# Substitutions in a minibinder against an SCP2 domain-containing protein

The target is an SCP2 domain-containing protein from Euteleostomi.

Target sequence: MNLQMKIKEKNKASRPTKSNPPDGTAVTVVSASDHASANADGLQSDKIFEEISRCVHKTGDQLVSKVNAVFQWDIMDGGKIVAQWTLDLKTGSGEVYRGASRKPANTMFILSEHDFMELALGKIKPQKAFLIGKVKVKGNLLLSHKLETILKEYMKG

Starting binder sequence: MKKKKKKGRSKEIRILIKLLAAQFILILLAAAYYENGNRKAIEENYEEFDERFEEFEEAFESILSQ

Backbone model:
Amino acid sequence: MNLQMKIKEKNKASRPTKSNPPDGTAVTVVSASDHASANADGLQSDKIFEEISRCVHKTGDQLVSKVNAVFQWDIMDGGKIVAQWTLDLKTGSGEVYRGASRKPANTMFILSEHDFMELALGKIKPQKAFLIGKVKVKGNLLLSHKLETILKEYMKG
Amino acid sequence: MKKKKKKGRSKEIRILIKLLAAQFILILLAAAYYENGNRKAIEENYEEFDERFEEFEEAFESILSQ
């Protein structure tokens, strides 16, 4: 028996873990307060967009030349925008940033944080999410075929 | 600065991102069919949307299962 294993959890003992990445735990429902986590906002979608940003850093030049478009996501909760993210594949070597697009967005997706995460986890089919109104789309819809072709090229390689 | 995720997980996240990209591309395609006033085209091609997504899932999932 040893406290060694506790030390690690004690360190954040917390490794309460699964309940989540080290920031708030469910217990915070009652006591508010802490969130010094890597994500002050705590949205899981924020982490997904940060990973997308890393991908764009690696392949953005190719994506910009092929996609040549700006996309914006409005992440909703309770009918209010809780985050906005922009994927600029039109300028320079590409960029992902939090906030509304600085250049006119070619296409905009509006959906809740919950629905965004369900799509990311594969729990809902994309055409269903659109048909039942979980995702709204505005802007240039003609990009759809071009984008599919680009993605298929990535599947081959 | 605590963005560090573990290593092995980083590969899974990149594959998840590609699947997510496929999903939003298919959402955009569905919206394009709908805007053309052809709501029925989405319904008639519903299984094709499924098959297109399943192809992406299988391709990326096989990488995870190695």
């Amino acid at each position: 028996m040893n406290l060694q294993m506790k030390i690690k959890e004690k360190n954040k003992a917390s490794r309460p873990t699964k309940s989540n990445p080290p920031d708030g735990t469910a217990v915070t429902v009652v006591s508010a307060s802490d969130h010094a986590s890597a994500n002050a906002d705590g949205l899981q979608s924020d982490k997904i967009f940060e990973e997308i940003s890393r991908c764009v850093h690696k392949t953005g030049d190719q994506l910009v030349s092929k996609v040549n478009a700006v996309f914006q996501w409005d992440i909703m909760d309770g009918g209010k925008i809780v985050a906005q993210w922009t994927l600029d594949l039109k300028t320079g070597s590409g960029e992902v940033y939090r906030g509304a697009s600085r250049k006119p967005a070619n296409t905009m997706f509006i959906l809740s944080e919950h629905d965004f995460m369900e799509l990311a986890l594969g729990k809902i089919k994309p055409q269903k999410a659109f048909l039942i109104g979980k995702v709204k789309v505005k802007g240039n819809l003609l990009l759809s075929h071009k984008l599919e072709t680009i993605l298929k090229e990535y599947m081959k390689g | 600065m605590k963005k560090k995720k573990k290593k092995g997980r980083s590969k899974e996240i990149r594959i998840l991102i590609k699947l997510l990209a496929a999903q939003f591309i298919l959402i955009l395609l569905a919206a394009a069919y709908y805007e053309n006033g052809n709501r029925k085209a989405i319904e008639e091609n519903y299984e094709e949307f499924d098959e297109r997504f399943e192809e992406f899932e299988e391709a990326f999932e096989s990488i995870l299962s190695q």

All structures and binding effects described here are computed predictions, not measurements.

## Lys18→Tyr, Ala32→Glu and Tyr46→Trp

In the binder's first helix, Lys18 grazes target Leu151 and Ala32 meets target Leu141. In its second, Tyr46 lies against target Gln127 with a backbone hydrogen bond.

Judged against the starting design, this mutant's predicted hold is firmer, and it becomes the baseline. Tyr18 hydrogen-bonds to target Tyr154, while Glu32 touches target Leu142 and hydrogen-bonds to Ser144. Trp46 keeps the old contacts and reaches target Lys128. Any of the three could be responsible.

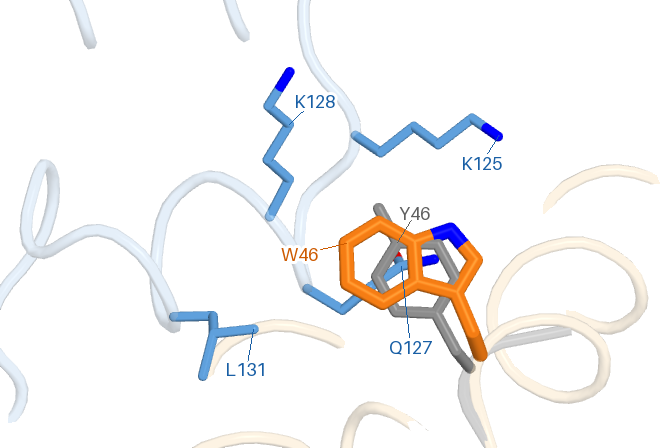
Tyr46→Trp beside target Lys125, Gln127, Lys128 and Leu131, with the old side chain gray, the new one orange and target residues blue. These views use one predicted model apiece and draw its polar contacts as dashes; the discussion ignores those that don't recur across predictions.

## Ala31→Val

Ala31, in the first helix, sits against the target's hydrophobic Phe130, Val137 and Leu141.

If tested, this mutant should come out behind the baseline. Valine keeps those partners, but binder Ile27, Leu28 and Ala30 each lose contact with part of the target. The branched side chain probably props the helix away from the surface.

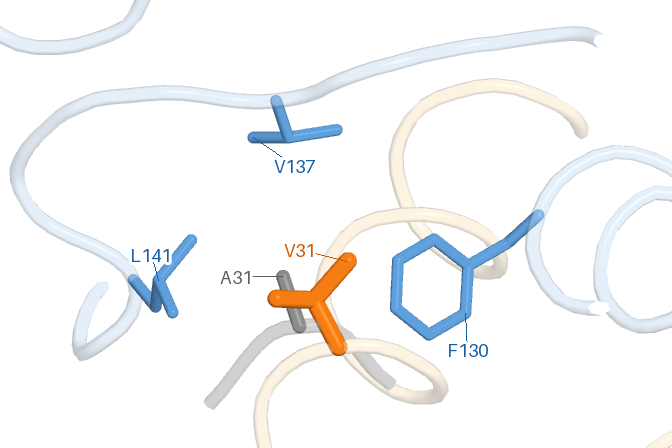
Ala31→Val with target Phe130, Val137 and Leu141.

## Ala31→Gly, Trp46→Phe and Phe56→Val

Ala31 occupies that same hydrophobic site, Trp46 covers target Gln127 and Lys128, and Phe56, in the second helix, contacts target Glu148, Leu151, Lys152 and Met155.

These substitutions should make binding far weaker, and no reliable complex emerges. Each removes nonpolar surface, and glycine also tends to destabilize helices, but their effects cannot be separated.

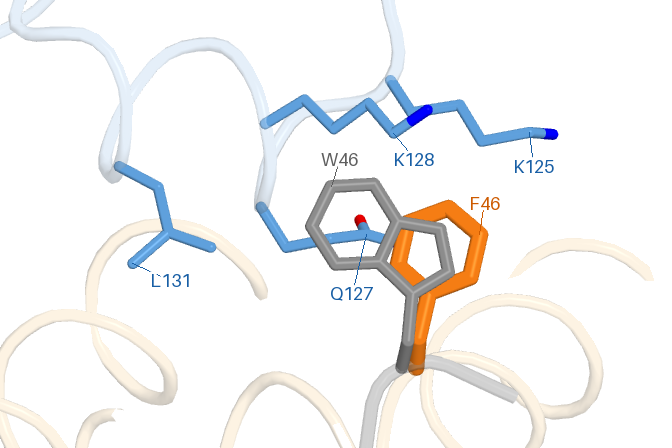
Trp46→Phe with target Lys125, Gln127, Lys128 and Leu131.

## Glu43→Lys

Glu43, in the second helix, only brushes target Leu131.

The substitution leaves predicted affinity essentially unchanged, so the baseline stays. Lysine rests more fully against Leu131, but the indifference to charge reversal suggests a peripheral position.

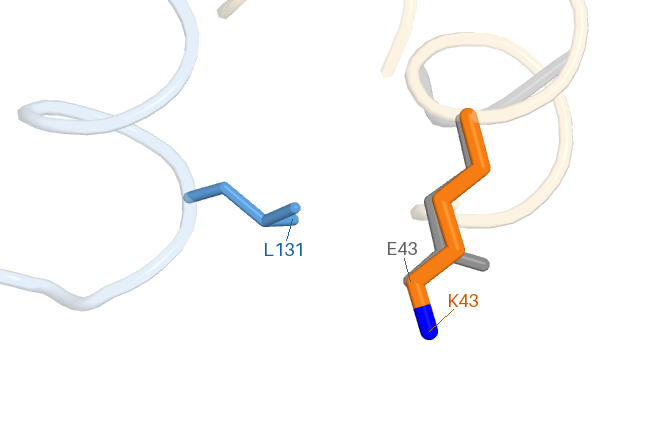
Glu43→Lys beside target Leu131.

## Glu35→Val and Asp50→Glu

Glu35 touches target Leu141. Asp50 forms a salt bridge with target Lys125 and a hydrogen bond with Gln127.

This pair is predicted to make the binder engage the target less well. Val35 still meets Leu141, while Glu50 touches Lys125 but loses both polar interactions. The longer acid may fit poorly, though the valine could also contribute.

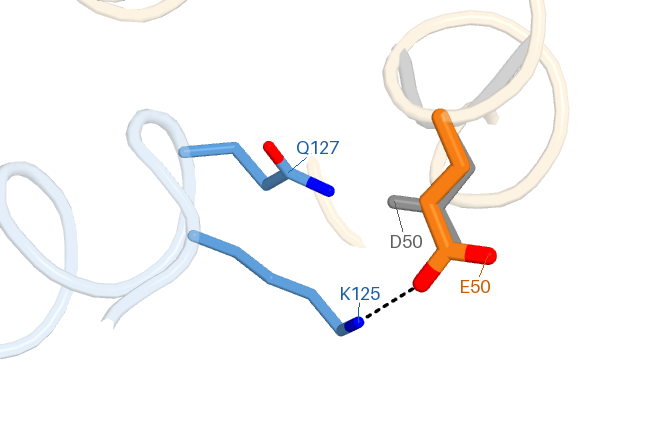
Asp50→Glu with target Lys125 and Gln127.

## Ala31→Ile

The baseline's Ala31 again faces target Phe130, Val137 and Leu141.

Should the binder carry isoleucine here, its affinity is expected to fall sharply. The model finds no dependable placement. The progression from alanine through valine to isoleucine suggests a site with little room beyond a methyl group.

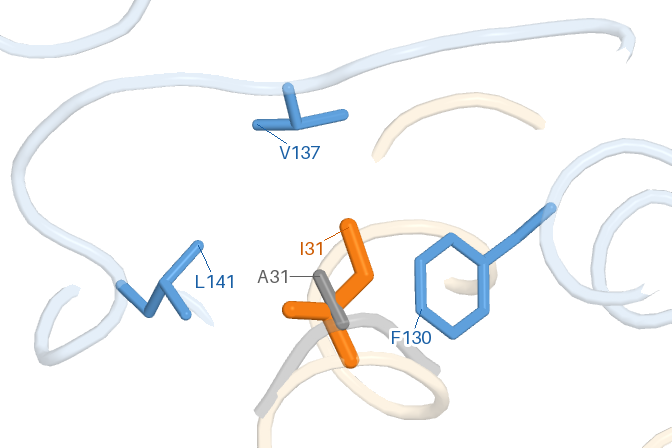
Ala31→Ile with target Phe130, Val137 and Leu141.

## Lys7→Arg, Leu29→Tyr and Phe60→Val

Lys7 has no stable partner, Leu29 touches target Ser144, and Phe60 lies against target Met155.

Compared with the baseline, the predicted hold is neither firmer nor looser, and the mutant is set aside. Tyr29 adds hydrogen bonds to target His145 and Glu148, Arg7 skims target Ser14, and Val60 trades target Met155 for Leu3. Binder Glu55 also approaches the like-charged Glu148, so gains and losses may cancel.

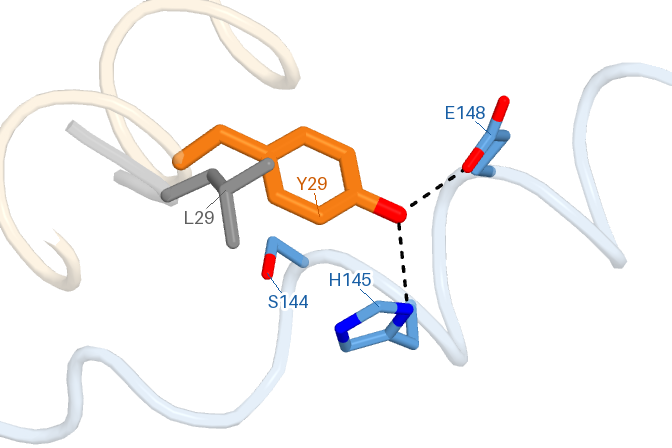
Leu29→Tyr with target Ser144, His145 and Glu148.

## Lys4→Arg, Leu26→Tyr and Ala59→Ile

Lys4 lies in a loop without lasting target contact. Leu26 meets target Pro126, and Ala59 meets target Met155.

In a test, this mutant should finish roughly level with the baseline, which is retained. Tyr26 additionally reaches target Leu151, but neither Arg4 nor Ile59 holds a partner. The binder shifts and its Glu32 loses the hydrogen bond to target Ser144, perhaps offsetting the added packing.

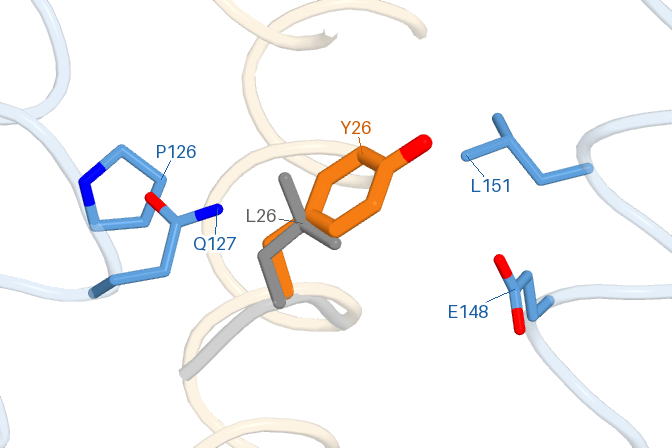
Leu26→Tyr with target Pro126, Gln127, Glu148 and Leu151.

## Lys5→Arg, Ala30→Ile and Asp50→Glu

Lys5 makes no consistent contact, Ala30 adjoins target Gln127 and Phe130, and Asp50 bonds to target Lys125 and Gln127.

Adding these substitutions should weaken binding. Arg5 remains unengaged and Ile30 gains target Leu131, but binder Leu20 and Ile27 lose target Leu119. Glu50 again forfeits the polar interactions, making it a suspect, although it is never tested alone.

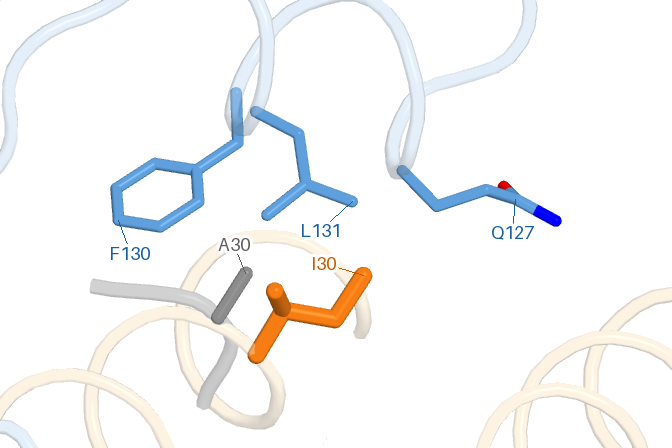
Ala30→Ile with target Gln127, Phe130 and Leu131.

## Ile42→Leu

Ile42, in the second helix, leans on target Phe130.

This substitution keeps computed affinity about the same and is not adopted. Leucine contacts target Leu131 instead, apparently exchanging one hydrophobic partner for a comparable one.

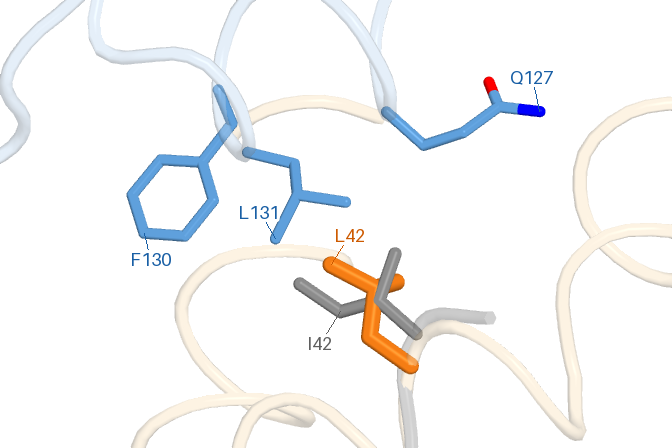
Ile42→Leu with target Gln127, Phe130 and Leu131.

## Ile42→Val and Phe49→Leu

Here Ile42, beside target Phe130, changes together with Phe49, which lies against target Gln127.

The mutant is predicted to bind much as before, leaving the baseline in place. Val42 moves to target Leu131 and Leu49 retains Gln127. Both positions seem to tolerate smaller hydrophobic side chains.

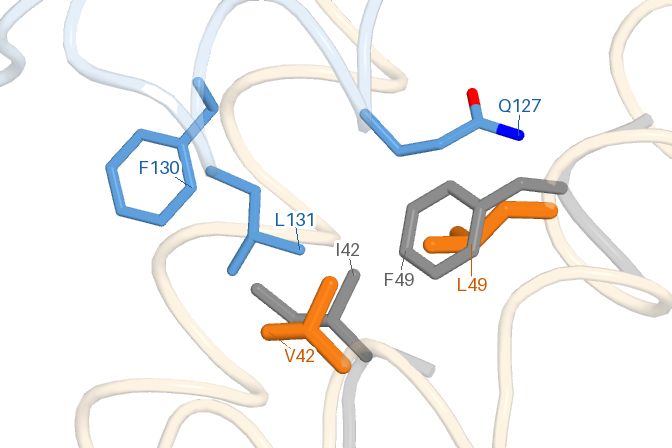
Ile42→Val and Phe49→Leu with target Gln127, Phe130 and Leu131.

## Lys5→Glu and Phe24→Ile

Lys5 has no regular partner, whereas Phe24, in the first helix, nestles among target Trp73, Phe109, Leu111, Phe116 and Leu119.

With both substitutions, affinity is expected to drop steeply. No credible bound arrangement is found. Isoleucine probably cannot fill this aromatic-rich pocket as a ring does, although the charge reversal is not excluded as a cause.

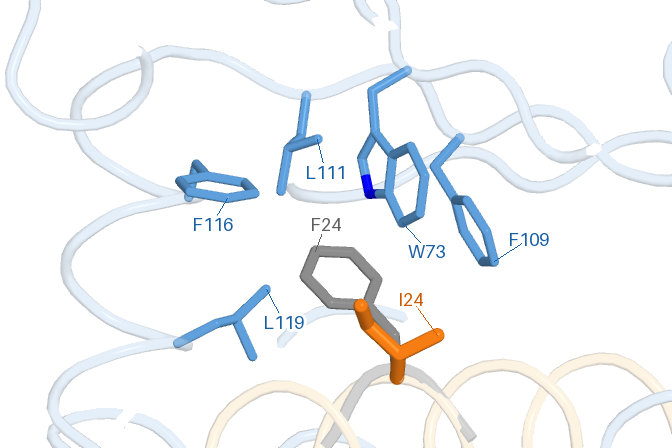
Phe24→Ile with target Trp73, Phe109, Leu111, Phe116 and Leu119.

## Ile17→Trp and Leu28→Ile

In the first helix, Ile17 contacts target Glu51, Ile52 and Cys55, and Leu28 contacts target Leu141, Leu143 and Ser144.

Against the baseline, the modelled hold is far looser, and the binder's position is uncertain. Tryptophan may be too bulky, or isoleucine's branch near the backbone may crowd its site.

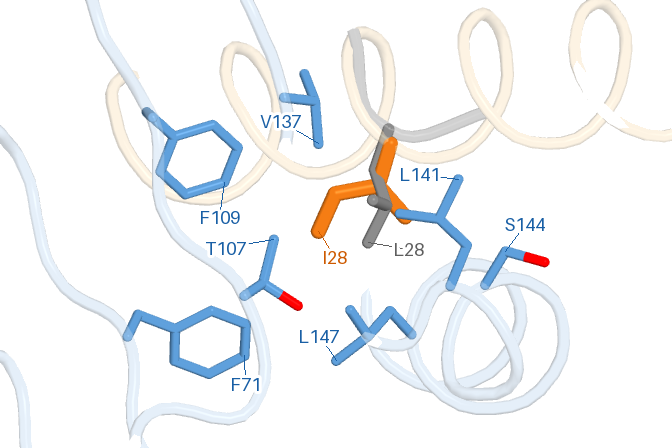
Leu28→Ile with target Phe109, Val137, Leu141, Ser144 and Leu147.

## Ile13→Arg

Ile13, early in the first helix, lies against target Glu51.

If tested, this mutant should come out ahead, and it becomes the baseline. Arg13 keeps the Glu51 contact, binder Leu16 gains target Ile7, and binder Leu19 gains target Leu3 and Gln4. A positive side chain plausibly suits the acidic neighbor, although no salt bridge appears.

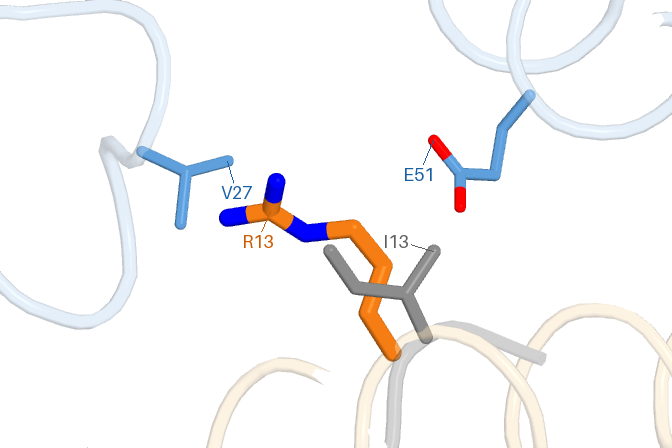
Ile13→Arg with target Val27 and Glu51.

## Ala21→Ser and Phe56→Ile

Ala21 lightly touches target Leu151, while Phe56 spans target Glu148, Leu151, Lys152 and Met155.

These substitutions should weaken binding greatly, and no trustworthy complex results. As with the earlier Phe56→Val mutant, losing the ring may be costly, but serine's polarity and lower helix propensity could also matter.

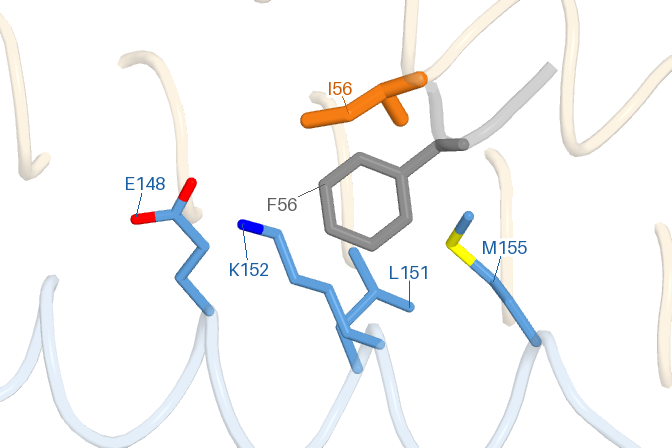
Phe56→Ile with target Glu148, Leu151, Lys152 and Met155.

## Leu28→Met and Leu29→Glu

Leu28 sits against target Leu141, Leu143 and Ser144, and Leu29 only skirts target Ser144 and His145.

The pair raises predicted affinity greatly and is carried forward. Met28 keeps leucine's partners and reaches target Phe109, perhaps because its flexible, unbranched chain extends deeper. Binder Tyr18 and Phe60 both gain target Leu151. Glu29 lies near target Glu148, a repulsion that does not explain the improvement. Methionine is the likelier contributor, but neither substitution is isolated.

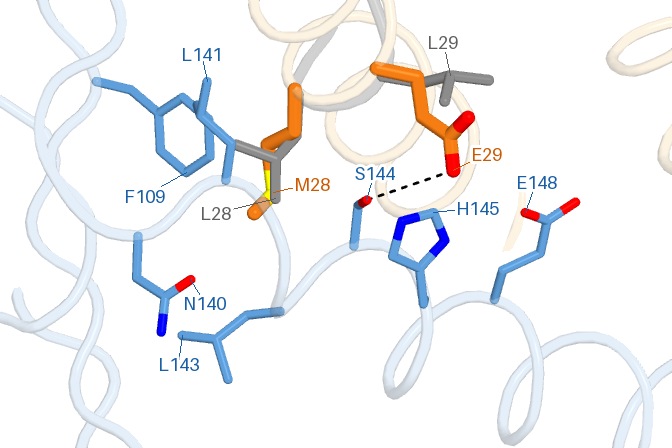
Leu28→Met and Leu29→Glu with target Phe109, Leu141, Leu143, Ser144, His145 and Glu148.

## The final design

The best design overall carries Ile13→Arg, Lys18→Tyr, Leu28→Met, Leu29→Glu, Ala32→Glu and Tyr46→Trp. It is predicted to bind far better than the starting design, with a confidently modelled interface.

Final sequence: MKKKKKKGRSKERRILIYLLAAQFILIMEAAEYYENGNRKAIEENWEEFDERFEEFEEAFESILSQ

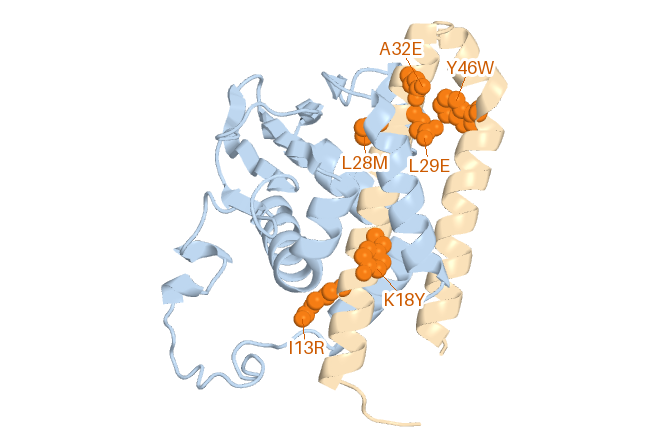
The final complex, with the target pale blue, the binder pale orange and side chains that differ from the start as orange spheres.

## What the target wants from a binder

The predictions favor a first helix closely fitted to the target's hydrophobic surface. Binder Phe24 supplies a ring for the pocket around target Trp73 and Phe116, flanked by binder Leu20 and Ile27. Position 31 needs to stay as small as alanine. Flexible methionine at 28, accompanied by Glu29, appears well suited to reach target Phe109. Arginine is favored at 13, beside target Glu51, and Tyr18, Glu32 and Trp46 are favored as a group.

On the second helix, the predictions support keeping aromatic Phe56 against target Leu151 and Met155, and the short acid Asp50 beside target Lys125 and Gln127, though both inferences rest on combined substitutions. Binder positions 42, 43 and 49 are more forgiving.

The predictions most clearly disfavor branched bulk at 31. Less certainly, they disfavor replacing the rings at 24 and 56, lengthening Asp50, or combining Trp17 with Ile28. Extra contacts alone do not ensure better predicted binding, since a side chain that gains a partner can cost its neighbors theirs.